# Fitting a minibinder to a β-sheet face of GrlR

How does a small protein grip a β-sheet that mixes charged side chains, threonine hydroxyls, greasy patches and bare glycines? That is the problem posed by this site on GrlR, a type III secretion system negative regulator from Bradyrhizobium sp. Every structure and outcome here is computed, with no measured binding behind it.

Target sequence: MIRNGLYHITVEMLDGIKGGNQGVMVVRDGTLRGGDSFFYAFGTYTAADGRWKGEVTNQEHSPTFGERPVWERKVVTIGFTGTYTDDAAESDGIALAGKQSIRFKSRLRLLVPD

Starting binder, 82 residues: MKEFFERAEELEEELKEEFGKDVELKAKYNELLGANIAFLWIDDEFILNYALNGDDDGGDYDEEEIDFAIDDVRKYAYDYLR

This is the structural model for those sequences.
């Protein structure tokens, strides 16, 4: 099982536009809760044998200052798969923002275990 | 709503049987979007998420809209599995 706790998360968009995002994510008992300066995130996952998969909804909570928003939409749905270890996880997935699908990668690093 | 969910379950079983793969196709209503979202995983990869057009209250879709959505998801799945 992936360990319950607070994780640092980085997200890299694979749409050719330079940029990324960082935030925090609580991973706990099949649920995900997190966010960054502009979006909050919630979702669910399943995990077994070093692999995990799930879905996340991102919702804008604050407008992006002076730069293009990461998703250009207020609500984004995300599906992912990936791997995990005792203190880290990776994911690959697709974010759906309106009619646009954007591939991404993310990395999670355990900050505070439960 | 139930018809789209039932059709998604049938497609999931169709794909599992035809290709012998670990297929998961889940449909969920997303209240923030007011739309049904289908998620497709095959083996260890996430293949797509697909939004069925909806109105503000997430009401029922007609049979043609559901048919189009299911056919689109099937086509994406077949393209991946070929």

Each step mutates the binder and compares it with the parent sequence, the best design so far.

## Step 1

Good or bad for binding: p.Leu33Val/p.Asn49Trp? Very bad, the prediction says. In the parent, loop residue Leu33 rests on target Val75, while Asn49 in strand 3 hydrogen-bonds to target Thr77 and the Ile94 backbone. The mutant cannot be placed reliably. Tryptophan may disrupt those bonds, though the shorter valine could also matter.

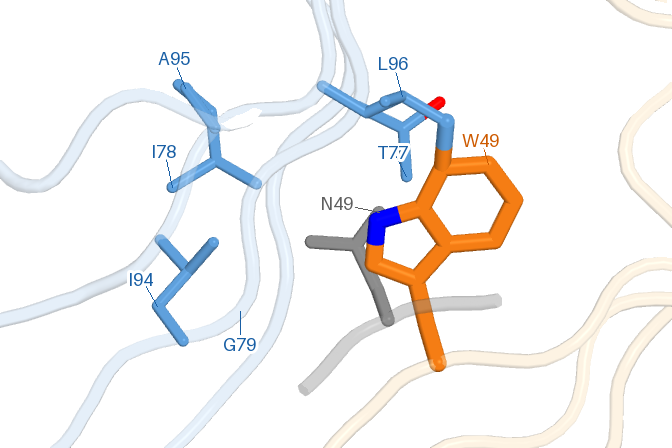
The p.Asn49Trp site near target Thr77, Ile94 and Leu96, with the old side chain gray, the new one orange and target residues blue. Here and below, any dashes link polar atoms that lie close in one sampled model; the text goes by what most predictions agree on, which may be fewer bonds.

## Step 2

Could p.Phe46Trp boost binding? No, predicted binding falls sharply. The binder's Phe46, in strand 3, lies against target Gly79, Phe80 and Ile94. With tryptophan no convincing complex forms, suggesting that the larger ring does not fit so close to the sheet.

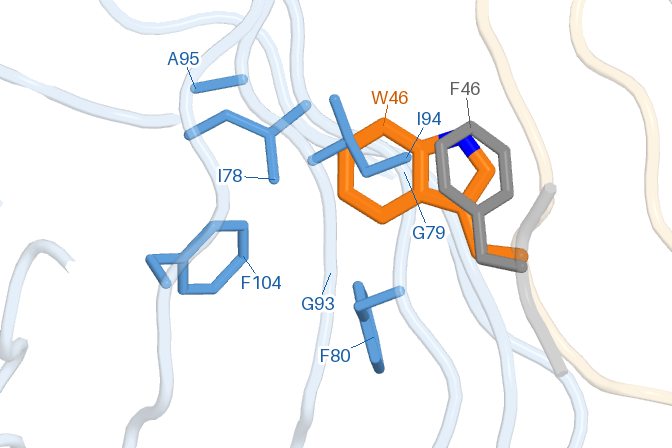
The p.Phe46Trp variant laid onto the parent's pose, by target Gly79, Phe80 and Ile94.

## Step 3

Is p.Glu45Asn likely to strengthen binding? No, it is predicted to be about neutral, so the parent stays. Either side chain only grazes target Thr81, and the negative charge seems dispensable.

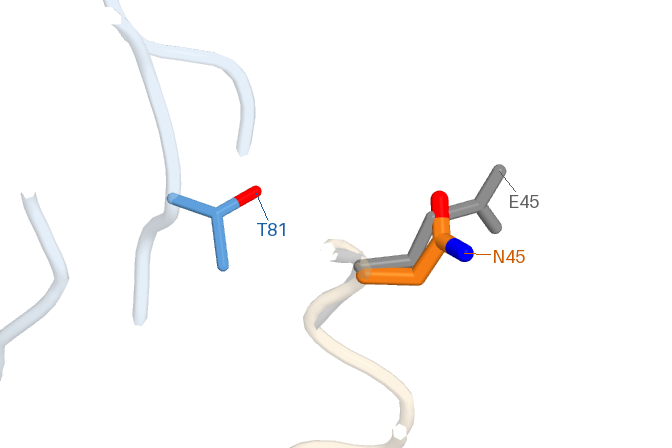
The p.Glu45Asn site beside target Thr81.

## Step 4

What does p.Ile37Thr/p.Tyr50Phe do to affinity? It greatly lowers the predicted affinity, leaving no trustworthy pose. The parent's Ile37 only brushes target Thr77, and its Tyr50 has no lasting target partner, so the contacts do not explain the loss.

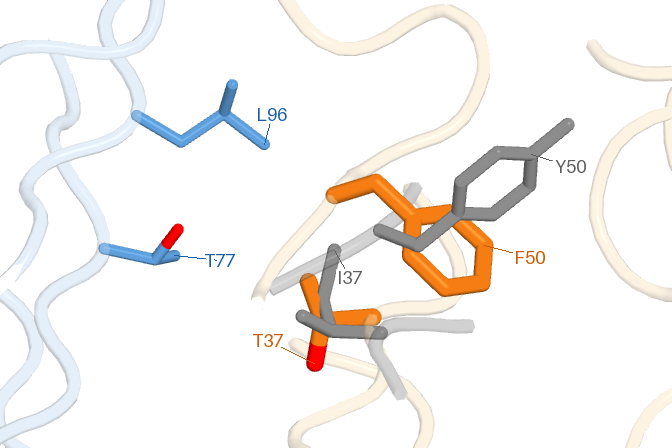
The p.Ile37Thr/p.Tyr50Phe sites with target Thr77 and Leu96.

## Step 5

Is p.Phe39Tyr/p.Ala51Lys good or bad for binding? Good, by prediction, and both mutations enter the parent sequence. The ring at binder position 39, in strand 2, still leans on target Glu55, and position 51 still skims target Leu96. An added hydroxyl may suit the polar surroundings, but the contacts reveal no cause and neither mutation can be credited alone.

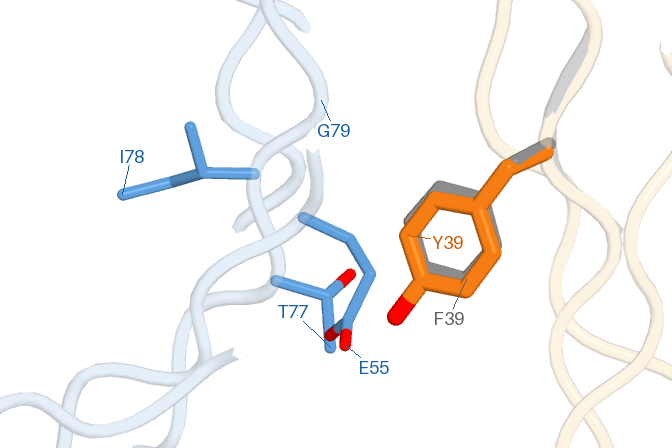
The p.Phe39Tyr site with target Glu55, Thr77, Ile78 and Gly79.

## Step 6

Could p.Trp41Met/p.Phe46Lys tighten the binder's hold? No, the modelled hold is far weaker, with no dependable pose. The parent's Trp41, in strand 2, covers target Lys53 and Gly54 and hydrogen-bonds to the Phe80 backbone. Methionine cannot donate that bond, and lysine brings charge to a largely nonpolar patch. Either could be costly.

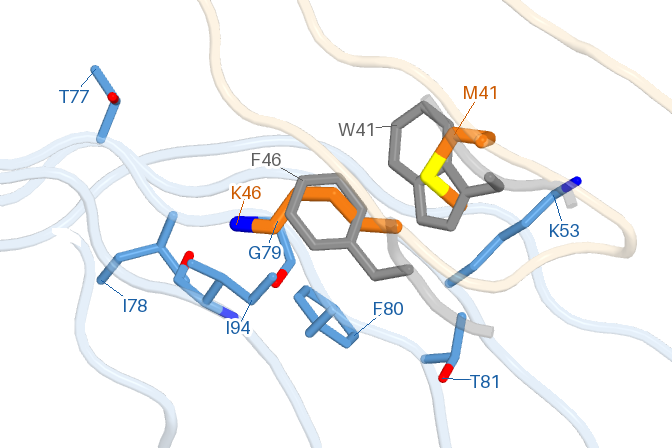
The p.Trp41Met/p.Phe46Lys variant overlaid on the parent's pose, near target Lys53, Phe80 and Ile94.

## Step 7

Is p.Glu24Arg/p.Lys28Arg/p.Ile37Tyr/p.Phe46Asp likely to strengthen binding? No, it is expected to weaken it severely. In the parent's first strand, Glu24 forms a salt bridge with target Lys53, and Lys28 another with target Glu55. The mutant's placement is uncertain. Plausible liabilities are its Arg24 facing a like charge and its Asp46 being shielded from water.

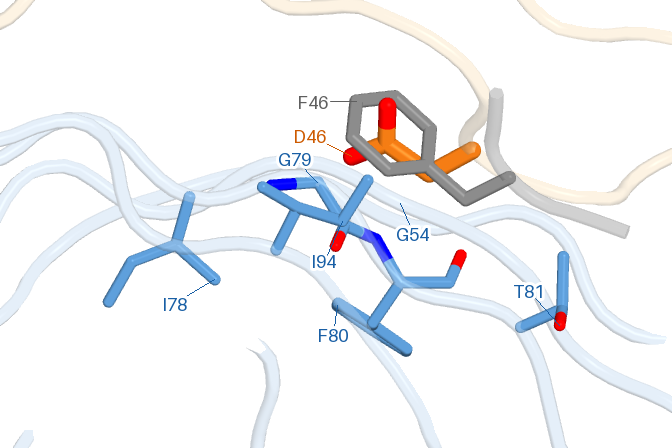
The p.Phe46Asp site, laid onto the parent's pose, by target Gly79, Phe80 and Ile94.

## Step 8

What does p.Asn30Thr/p.Tyr39His/p.Asp44Ser/p.Lys51Val do to affinity? Computed affinity drops steeply, and no clear binding mode remains. The parent's Asn30 hydrogen-bonds to target Thr57, and its loop residue Asp44 pairs with target Arg51. Serine cannot supply that charge, but the other three mutations may share the blame.

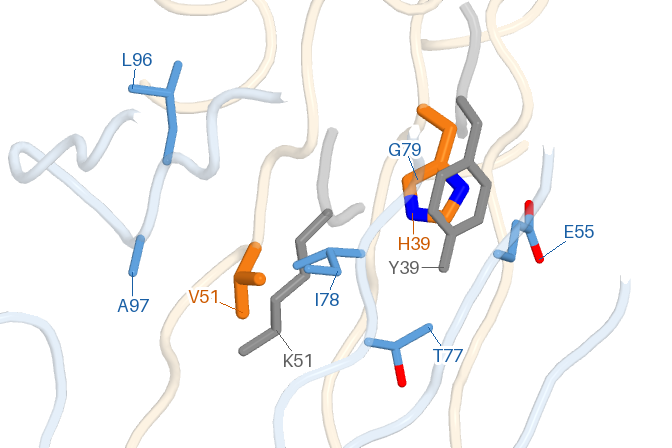
The p.Tyr39His/p.Lys51Val sites with target Glu55, Thr77 and Leu96.

## Step 9

Good or bad for binding: p.Lys28Arg/p.Leu32Ile/p.Phe46Pro/p.Asn49His? Very bad in the model, which finds no credible complex. The parent's Leu32 nestles against target Phe42, Gln59 and Val75, a fit that different branching could disturb. Proline also lacks a backbone NH and may distort the binder's third strand.

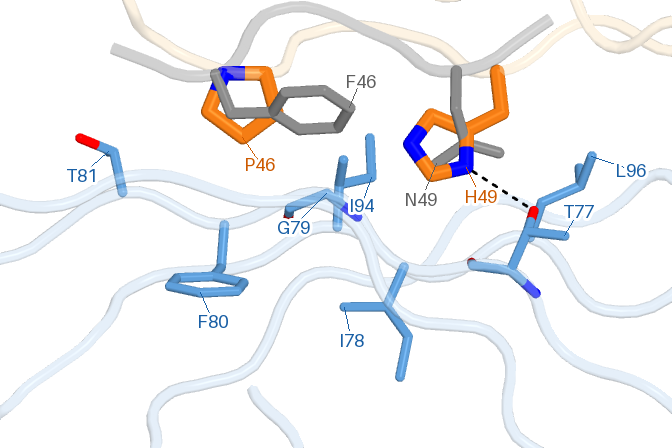
The p.Phe46Pro/p.Asn49His sites with target Thr77, Gly79 and Ile94.

## Step 10

Could p.Lys26Ile/p.Lys28Asn/p.Phe46Lys/p.Lys51Leu boost binding? No, predicted binding is much poorer and the pose unresolved. The parent's Lys26 and Lys28 both form salt bridges with target Glu55. Removing both charges while adding one at binder position 46 may mismatch two patches at once.

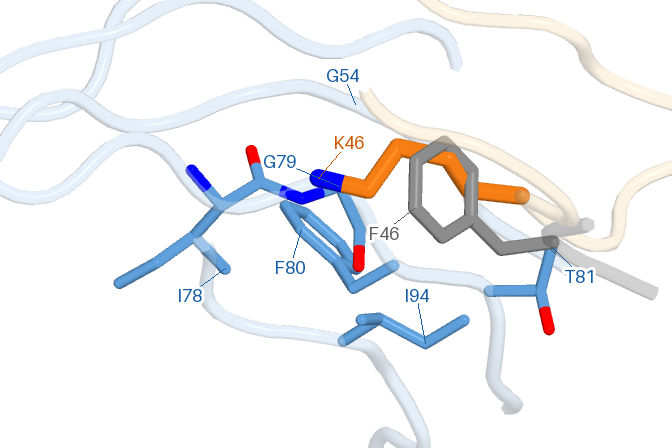
The p.Phe46Lys site, superimposed on the parent's pose, near target Gly79, Phe80 and Ile94.

## Step 11

Is p.Asp44Tyr/p.Phe46Trp/p.Lys51Ala/p.Asp55Glu likely to strengthen binding? No, a large loss is predicted, without a reliable pose. The tryptophan, already harmful alone in step 2, may be enough to explain this. Tyrosine also gives up the charge that pairs with target Arg51.

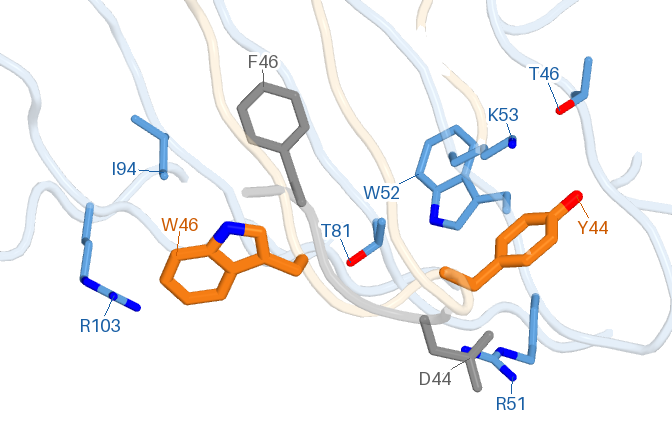
The p.Asp44Tyr/p.Phe46Trp sites with target Arg51, Thr81 and Ile94.

## Step 12

What does p.Glu24Thr/p.Lys26Gln/p.Glu45Met/p.Ile47Val do to affinity? It lowers it in the prediction. The binder's Thr24 touches and hydrogen-bonds to target Lys53, replacing a salt bridge. Its Gln26 loses the lysine's links to target Thr44 and Glu55, although binder Lys28 picks up the Thr44 hydrogen bond. Binder positions 45 and 47 stay marginal. Reduced charge pairing is a possible cause.

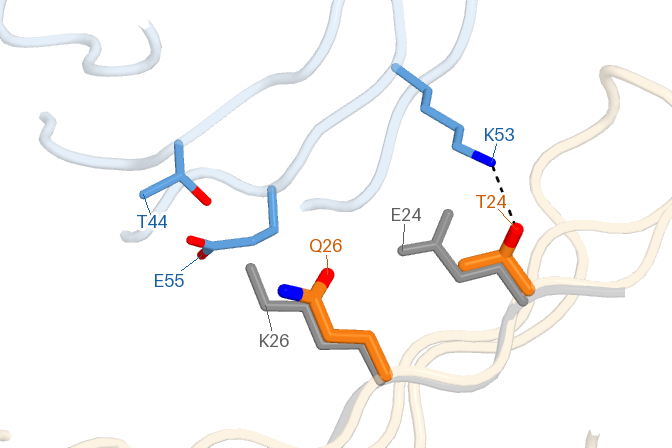
The p.Glu24Thr/p.Lys26Gln sites with target Thr44, Lys53 and Glu55.

## Step 13

Is p.Leu48Phe good or bad for binding? Bad, as computed. Leucine and phenylalanine both make only glancing contact with target Ile94, so the interface offers no clear explanation.

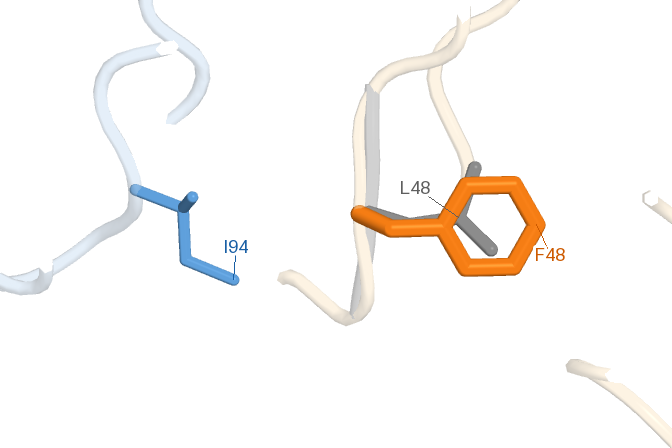
The p.Leu48Phe site beside target Ile94.

## Step 14

Could p.Trp41Asn/p.Asp44Trp/p.Leu48Phe/p.Asn49Ile improve the grip? No, expected binding is far weaker, and no arrangement is convincing. The binder gives up its ring over target Gly54, its salt bridge to target Arg51 and its amide beside target Thr77. These losses probably compound the cost of the mutation from step 13.

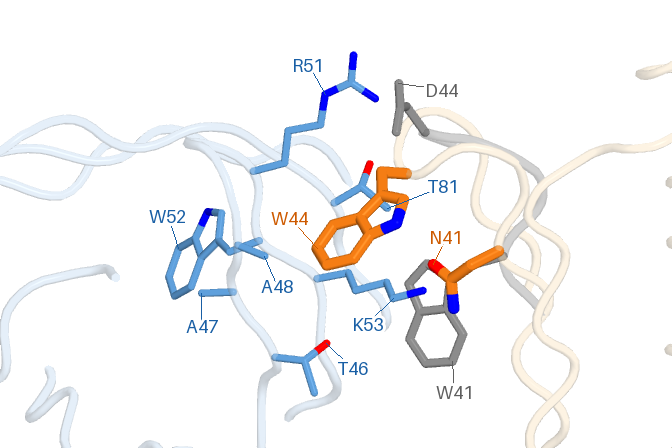
The p.Trp41Asn/p.Asp44Trp sites with target Arg51, Lys53 and Thr81.

## Step 15

Is p.Phe46Ile likely to strengthen binding? Yes, predicted binding improves, and Ile46 joins the parent sequence. It keeps contact with target Gly79 and Ile94, trades Phe80 for Thr81 and Gly93, and hydrogen-bonds through its backbone to target Arg103. The binder's Ile37 now settles on target Thr77, and its Tyr39 reaches target Ile78 and Gly79.

Isoleucine is nonpolar, smaller than phenylalanine and well suited to strands, so it may let the sheets sit closer. That reading also fits the poor showing of variants with bulky tryptophan, charged lysine or aspartate, or strand-breaking proline here.

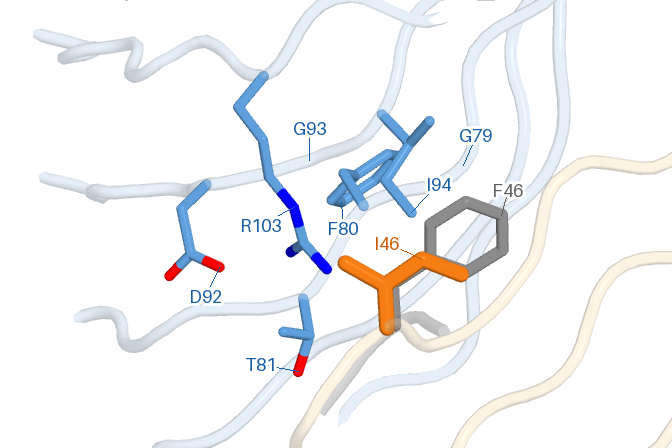
The p.Phe46Ile site with target Gly79, Thr81, Gly93, Ile94 and Arg103.

## Step 16

What does p.Asn49Val/p.Tyr61Phe do to affinity? Modelled affinity falls. The binder's Val49 still touches target Ile94 and Leu96 but loses asparagine's hydrogen bonds to target Thr77 and Ile94. Binder Ile46 also slips off target Thr81. Position 61 has no stable target contact either way, making the lost bonds the likelier cause.

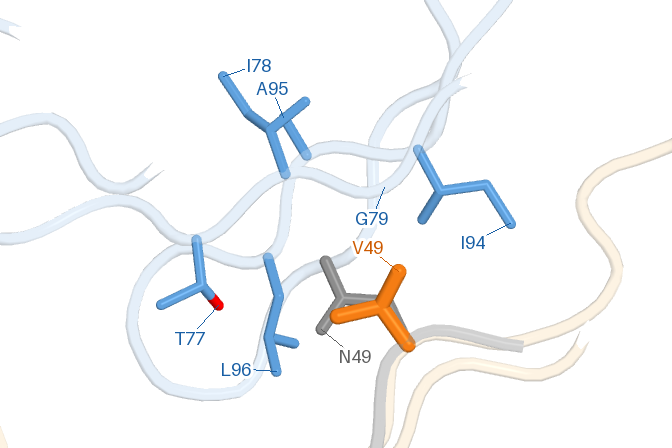
The p.Asn49Val site with target Thr77, Ile94 and Leu96.

## Step 17

Could p.Glu24Asp/p.Lys26Leu/p.Leu33Ala/p.Glu63Asp boost binding? Yes, a gain is predicted, and all four mutations are kept. The binder's shorter Asp24 retains the salt bridge to target Lys53 and now presses against it, while its Leu32 gains contact with target Thr57. Yet binder Leu26 drops the bonds to target Thr44 and Glu55, Ala33 hardly reaches target Val75, and Asp63 has no steady target partner. No single mutation is isolated, but comparison with step 12 suggests that charge matters more at binder position 24 than at 26.

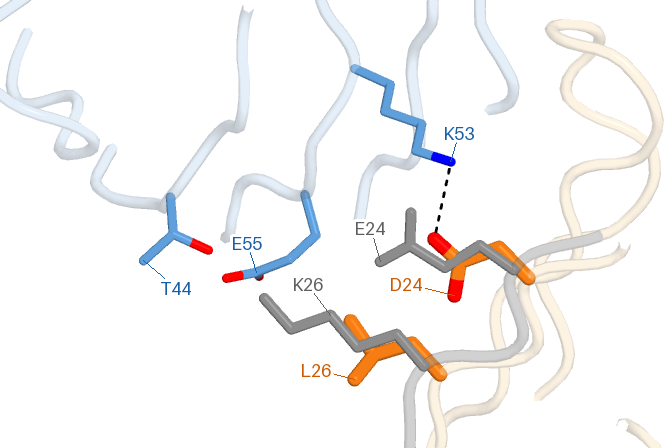
The p.Glu24Asp/p.Lys26Leu sites with target Thr44, Lys53 and Glu55.

## The resulting design

The best design combines steps 5, 15 and 17. It is predicted to bind far better than the starting binder, through a confidently modelled interface.

Final sequence: MKEFFERAEELEEELKEEFGKDVDLLAKYNELAGANIAYLWIDDEIILNYKLNGDDDGGDYDDEEIDFAIDDVRKYAYDYLR

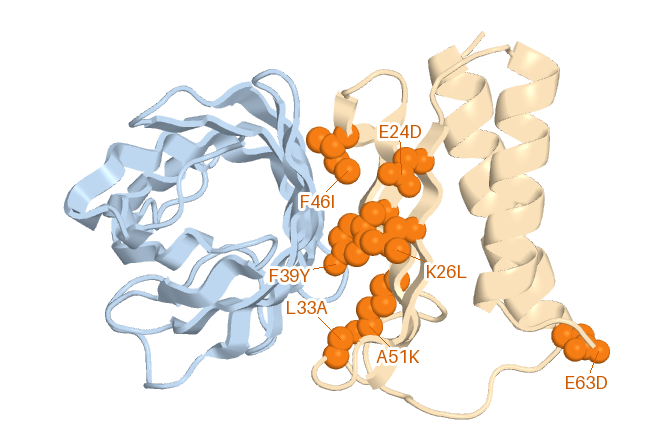
The final complex, with the target pale blue, the binder pale orange and side chains that differ from the start as orange spheres.

## What this target wants

The predictions favor a binder sheet with compact, nonpolar Ile46 over target Gly79, Gly93 and Ile94. Beside it sit aromatic Tyr39 and Trp41, the latter bonding to the target's Phe80 backbone. Binder Leu32 covers the patch around target Phe42 and Val75.

Polar partners complete the favored interface: acids at binder positions 24 and 44 for target Lys53 and Arg51, Lys28 for target Glu55, and small amides at 30 and 49 for target Thr57 and Thr77. Most of these preferences are inferred from contacts and combined mutations.

The predictions argue against extra bulk at binder positions 46 and 48 and, less directly, against charge or proline at 46, nonpolar replacements for Asn49, and removing Trp41 or either of those two acids.